The starting design is an 81-residue minibinder against a YybH family protein from Roseobacteraceae.

Target sequence: MTQRKIAEHPHQIAERVAEFVKDGDMEGVLSMFHPDCRVAMDPDGAPMEGHDGVRQIFQDFVANRLILKPSVSGEMINGDTALLQGEWTIEDHDGNIVGGGVSTEVTKRMDHGGWTYFIDCPLRVPKPVCS

Starting binder: MPLTEDEELEAHFRRLARKYAEGFVEAPGGGFDPRKVAPERFMIIVRPLFTPEQQEFLERNADRLIRIFEAELRRAIRAAR

Folding the sequences together gives this model.
Amino acid sequence: MTQRKIAEHPHQIAERVAEFVKDGDMEGVLSMFHPDCRVAMDPDGAPMEGHDGVRQIFQDFVANRLILKPSVSGEMINGDTALLQGEWTIEDHDGNIVGGGVSTEVTKRMDHGGWTYFIDCPLRVPKPVCS
Amino acid sequence: MPLTEDEELEAHFRRLARKYAEGFVEAPGGGFDPRKVAPERFMIIVRPLFTPEQQEFLERNADRLIRIFEAELRRAIRAAR
């Protein structure tokens, strides 16, 4: 029997994702994202959307059980919405660094009480409006 | 004169490589150690951003694209000093 942990606080979402990736649990990863989420993996392009997009992003992360190392540095909660800022790195099991950056996220509390990513910007912010 | 599809894909990859290289440098708690960076592993992050057809381009040109990311990373490191 598998009972997946929820994120009881917005800052816990990232560590839950890291645990699910380490465990090879894609459905766990998806549970940390709002079904209508948008993820700006390419700040200059269209965001990836929803659980289909998240599955596409995380497929190889989960398959390789990569080691995600997030560090949430800021959290601002307003009711059932929260803004997060943090740092992240990803390592493989040989200790090689796969990627890293500073992220900004908008999170939402779901009806079941768990927090999920609603907007995820792994590279700080989307493309600026002005050039 | 318009770029070929391959030239457009390479340009797209270079923009991503630059952004993600800057990400490495901007995250000081992110374990920044040049000896630990494996540029070839960067493809794990970017492959899902391309269609299956475009991923064939990434595979055909993997060695050259990996060198592009490596160069962007060296540039980002140098600029941060």

The binder sits on the target with two helices and the loop between them. Helix 1 runs from target M41 and D42 to the strand around G100. The loop pairs its backbone with target I97, and helix 2 covers target I57, F61 and V98. All structures and binding effects here are computed estimates, and confirming them would take experiments.

## Round 1

The mutations are K to N at position 19 in helix 1 and G to A at position 31 in the loop. K19 only grazes target D44 and L123, and G31 has no stable contact.

The variant ranks about level with the start, which remains the current lead. N19 packs against target P43 and hydrogen-bonds to D44, for no apparent gain, while A31 stays uninvolved.

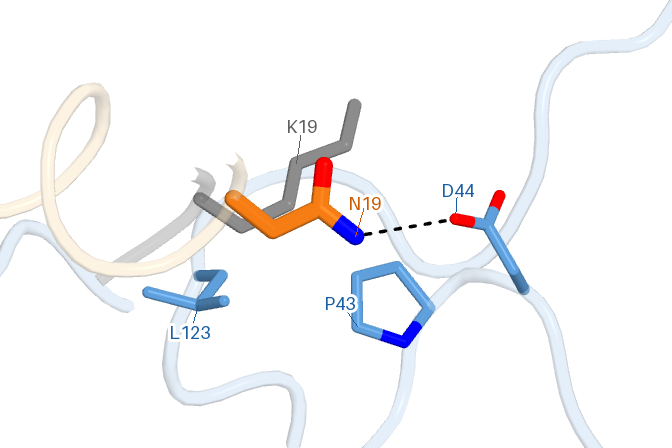
K to N at position 19 near target P43, D44 and L123, with the old side chain gray, the new one orange and the target blue. Here and below, any dashes link polar atoms that lie close in one sampled model; the text counts only contacts that most of the models share.

## Round 2

Next come A to V at position 38 in the loop and P to A at position 48 in helix 2. A38 touches target N96 and pairs its backbone with I97, while P48 contacts target Q56 and I57.

Predicted binding is essentially unchanged, so neither is kept. A48 loses target I57, but both backbone hydrogen bonds from these positions survive, which may explain the tolerance.

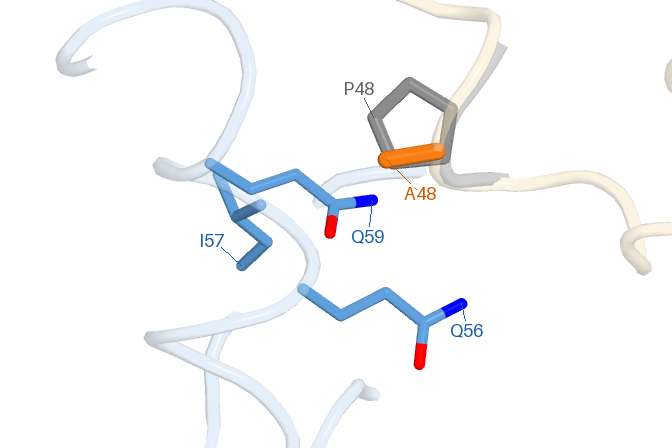
P to A at position 48, with target Q56, I57 and Q59.

## Round 3

This round pairs F to L at position 24 with R to K at position 41. In helix 1, F24 lies over target I97, V98 and G99, its backbone bonded to G100. In helix 2, R41 forms a salt bridge with target D92 and touches V98.

The pair is predicted to bind better and becomes the current lead. L24 retains target G99 and the backbone bond, K41 preserves arginine's contacts, and binder V37 now reaches target I97. Leucine may fit this strand more comfortably than a ring, though either mutation could be responsible.

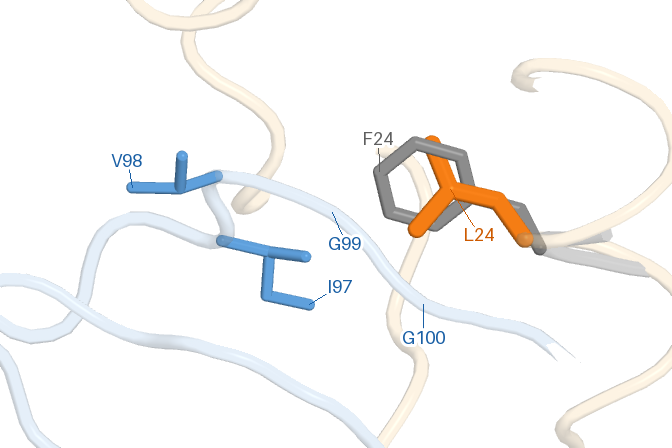
F to L at position 24, over target I97 to G100.

## Round 4

Where helix 1 meets the loop, the changes are P to L at position 28 and G to P at position 30. P28 just brushes target E87, and G30 has no lasting contact.

The combination is computed to be favorable and takes over as the current lead. L28 packs on target T89 and I97, and binder Y20 picks up target W88. Leucine plausibly adds nonpolar burial, while P30, still without contacts, might stiffen the turn.

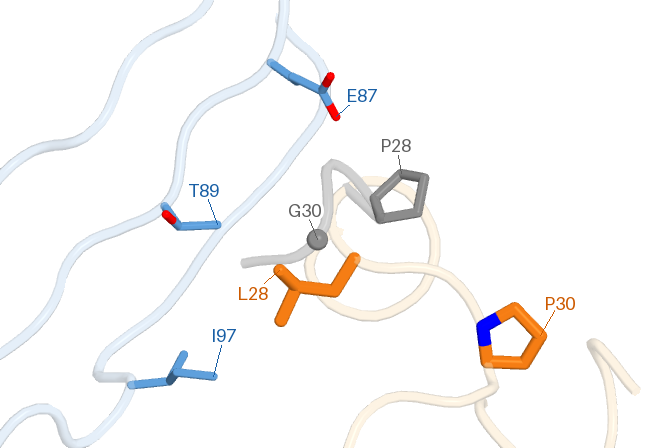
P to L at position 28 and G to P at position 30, with target E87, T89 and I97.

## Round 5

Two starting residues return through L to F at position 24 and L to P at position 28. L24 rests on target I97 and G99, and L28 on T89 and I97.

This is a poorer predicted binder, so both leucines stay. F24 loses the backbone bond to target G100, and P28 touches target E87 and V102 instead. At least one leucine seems to matter.

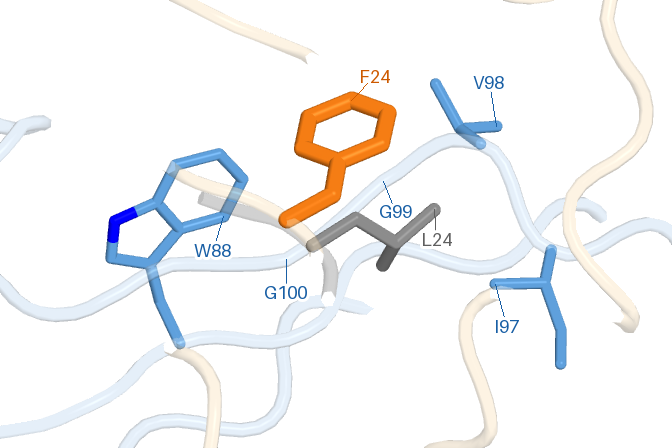
L to F at position 24, with target W88 and I97 to G100.

## Round 6

Here the mutations are Y to K at position 20 and V to I at position 37. Y20 hydrogen-bonds to the target M41 backbone and packs on W88 and L123. V37 touches target I97.

The variant ranks far lower and is dropped. I37 holds its contact and K20 loses only target W88, while the bond from binder L24 to target G100 disappears. Lysine's charge may suit these nonpolar surroundings poorly.

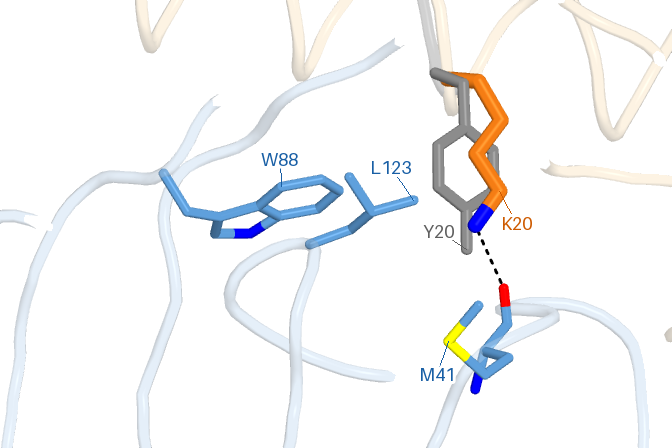
Y to K at position 20, with target M41, W88 and L123.

## Round 7

A to V at position 27 comes with K to L at position 36. A27 sits against target G101, and K36 pairs its backbone with target I97.

The ranking hardly moves, and the current lead stands. V27 adds target E87, T89 and G100, but binder L24 and L28 each shed a contact, perhaps cancelling the gain. L36 keeps the backbone pairing.

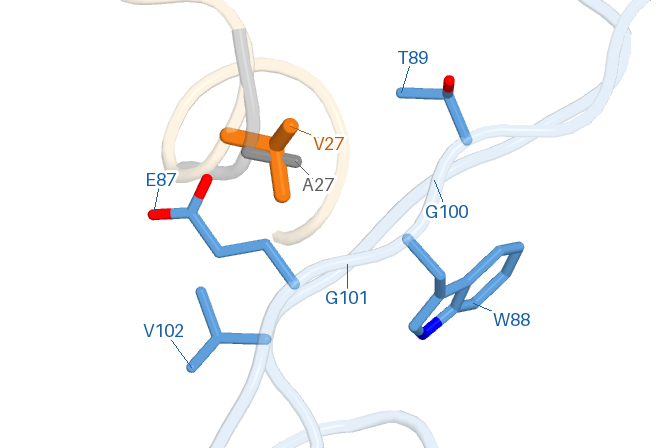
A to V at position 27, with target E87 to T89 and G100 to V102.

## Round 8

Both L to F at position 24 and A to F at position 27 place rings where the current lead touches target I97, G99 and G101.

Together they are predicted to diminish binding sharply and are discarded. F27 reaches target E87 and T89, but F24 lacks the G100 backbone bond, and binder Y20, L28 and V37 all lose contacts. Crowding is a likely cause.

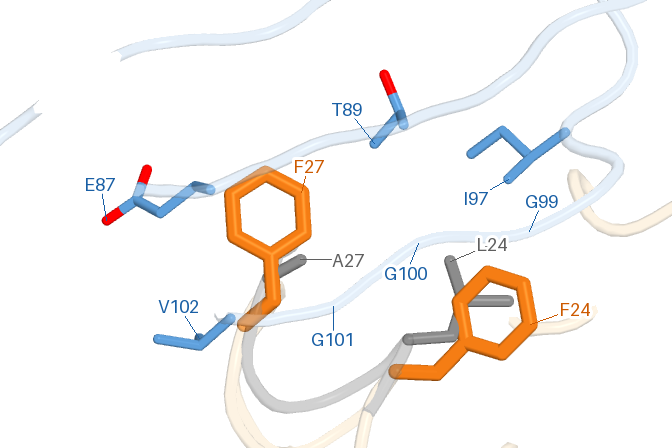
A to F at position 27 and L to F at position 24, with target E87, T89, I97 and G99 to V102.

## Round 9

The mutations are Y to L at position 20, which contacts target M41, W88 and L123, and A to Y at position 38, beside target N96 and I97.

Predicted binding is much worse, and neither carries forward. L20 retains only target L123, while Y38 keeps alanine's contacts. The cost could come from leucine's poorer fit or from bulk in the loop.

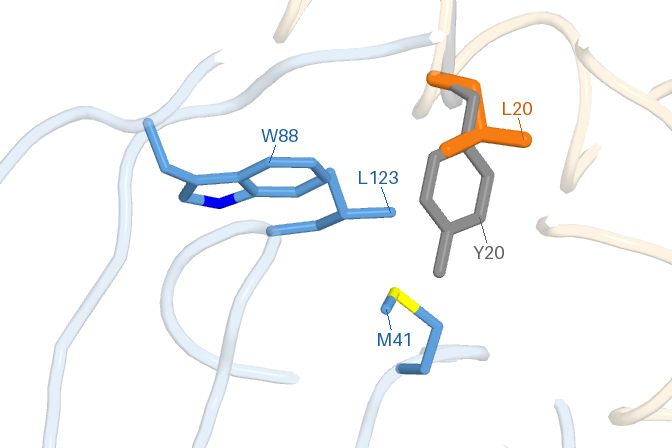
Y to L at position 20, with target M41, W88 and L123.

## Round 10

This round combines L to F at position 16 with I to Y at position 44. L16 in helix 1 touches target D42, and I44 in helix 2 packs on target F61 and L66.

The pair is computed to be unfavorable and is set aside. F16 adds target L123, and Y44 adds D60, N64 and V98, yet binder Y20 loses target M41 and W88. The larger rings may shift how the binder sits.

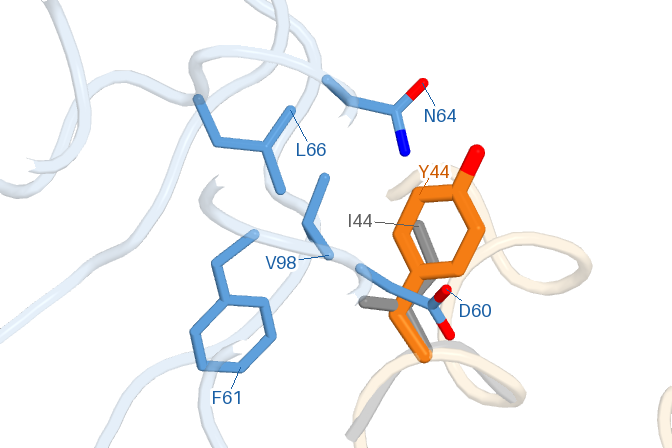
I to Y at position 44, with target D60, F61, N64, L66 and V98.

## Round 11

Two acids enter with L to D at position 28 and K to E at position 36. L28 covers target T89 and I97, and K36 bonds to the I97 backbone.

The design ranks below the current lead. E36 preserves the bond, but D28 makes no stable contact, so lost nonpolar packing is the likelier cause.

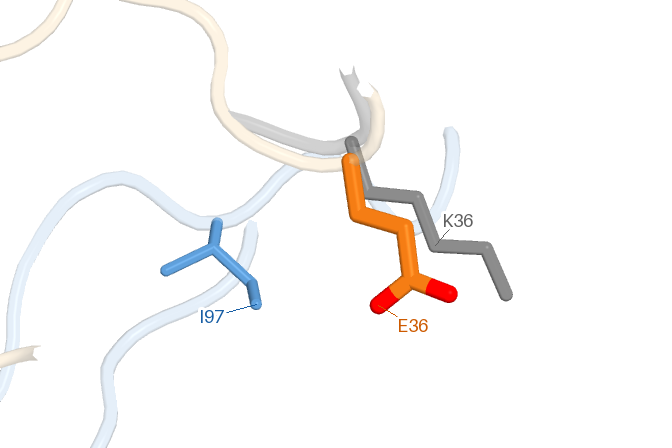
K to E at position 36, with target I97.

## Round 12

The changes are E to R at position 26 and L to P at position 49. E26 touches target V102 and forms a salt bridge with R124. L49 packs on target M41, D42 and M48.

This is a far poorer predicted binder and is dropped. Its placement is too uncertain to assign contacts. Arginine could repel target R124, and proline could distort helix 2.

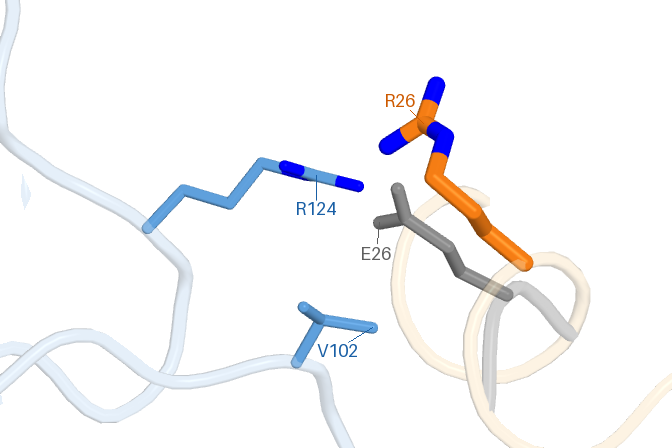
E to R at position 26 near target V102 and R124, with the variant laid onto the earlier design's pose.

## Round 13

A to S at position 27, against target G101, accompanies K to E at position 36, opposite target I97.

The computed effect is about neutral, leaving the current lead in place. S27 keeps target G101 and hydrogen-bonds to the W88 backbone, while E36 keeps its pairing. That further points to D28 as the problem in round 11.

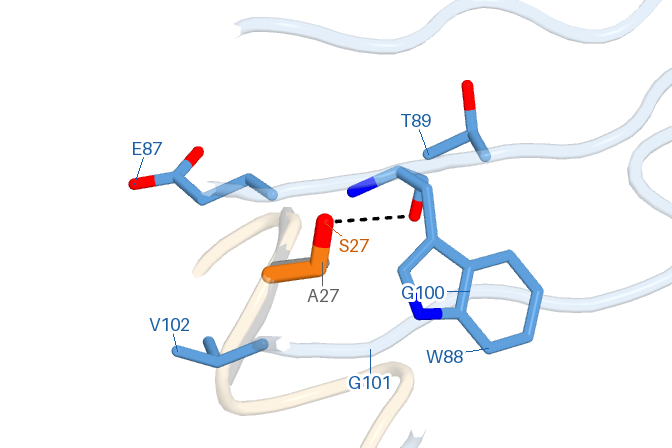
A to S at position 27, with target E87 to T89 and G100 to V102.

## Round 14

Helix 2 receives F to D at position 42 and P to E at position 48. F42 scarcely reaches target V98, and P48 rests on target Q56 and I57.

The variant is predicted to bind far worse and is not kept. No reliable binding pose emerges. Losing F42 may undermine the binder's own core, or E48 may be repelled by target D60.

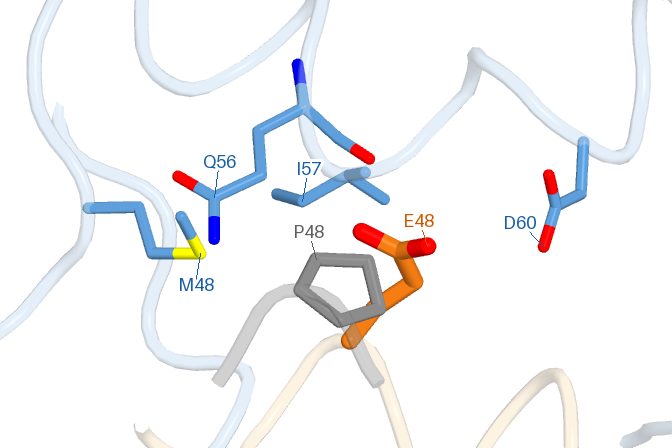
P to E at position 48, with target M48, Q56, I57 and D60.

## Round 15

L to F at position 24 is now paired with K to L at position 41. L24 lies on target I97 and G99, and K41 contacts target D92 and V98.

The pair ranks lower, so the current lead holds. F24 keeps the G100 backbone bond this time, while L41 packs but cannot form the D92 salt bridge. Either could contribute, although every return to F24 has accompanied a drop.

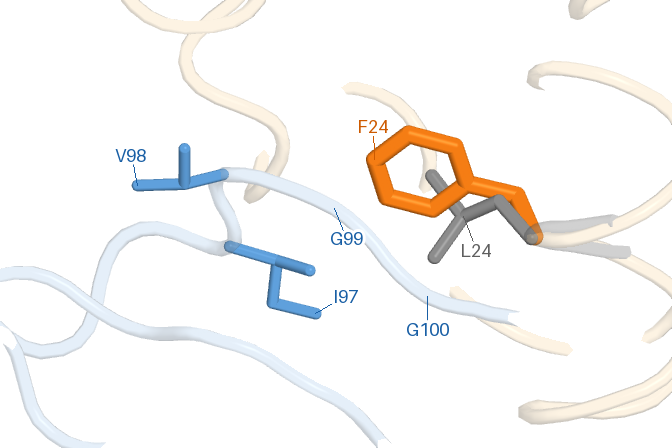
L to F at position 24, over target I97 to G100.

## Round 16

The mutations are L to K at position 16, beside target D42, and A to M at position 38, beside target N96 and I97.

They are predicted to diminish binding and are left behind. K16 gains a salt bridge with target D42, and M38 keeps alanine's contacts. Small packing losses at binder K41 and L49 offer no clear explanation.

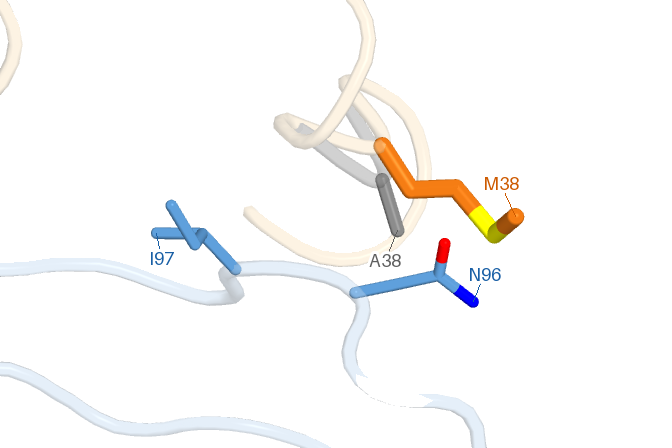
A to M at position 38, with target N96 and I97.

## Round 17

Y to G at position 20 removes the ring contacting target M41, W88 and L123. E to D at position 26 shortens the acid contacting target V102 and R124.

The variant ranks about the same, and the current lead stays. D26 keeps both contacts, while G20 only skims target G100. Tyrosine therefore looks dispensable in this pairing. Binder L24 also loses its backbone bond, so that loss alone cannot explain the earlier drops.

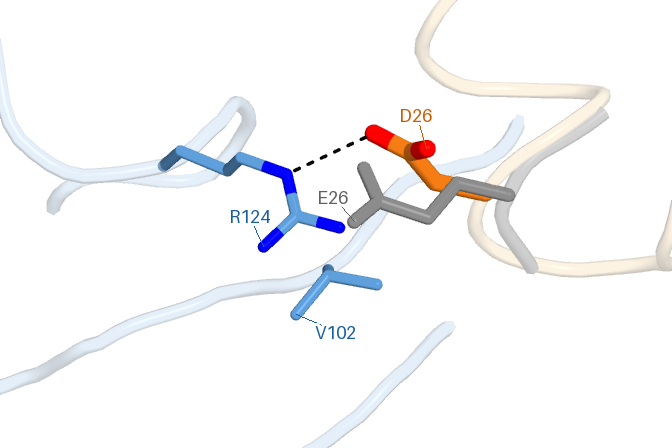
E to D at position 26, with target V102 and R124.

## What the predictions favor

The best design comes from round 4 and ranks far above the start, with a confidently predicted interface. It carries L24, L28, P30 and K41.

Final binder: MPLTEDEELEAHFRRLARKYAEGLVEALGPGFDPRKVAPEKFMIIVRPLFTPEQQEFLERNADRLIRIFEAELRRAIRAAR

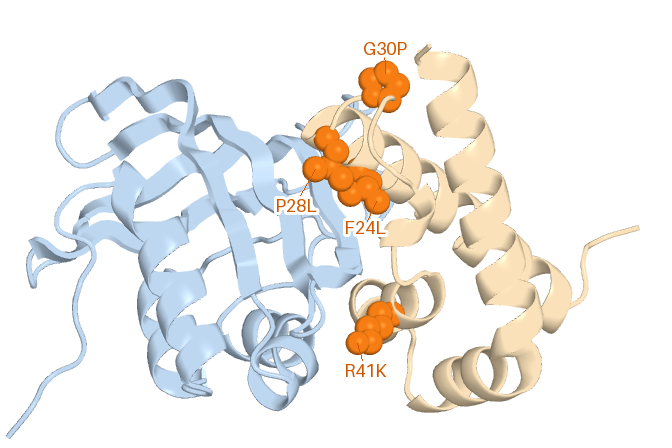
The final complex, with the target pale blue, the binder pale orange and side chains that differ from the start as orange spheres.

Because mutations came in pairs, individual preferences are inferences. The predictions favor leucines at binder positions 24 and 28, covering target T89, I97 and G99, with a small residue at 27. The loop pairs with target I97 through its backbone, so position 36 accepts varied side chains, while 38 fares best with alanine or valine.

They also favor an acid at binder position 26 facing target R124, lysine at 41 facing target D92, and nonpolar I44, I45 and L49 over target F61, V98 and M41. Position 20 is unresolved, with tyrosine and glycine faring better than lysine or leucine.

Avoid added aromatic bulk at binder positions 16, 24, 27, 38 and 44, acids at 28, 42 and 48, and arginine at 26 combined with proline at 49. On this target, extra contacts alone do not make a better predicted binder.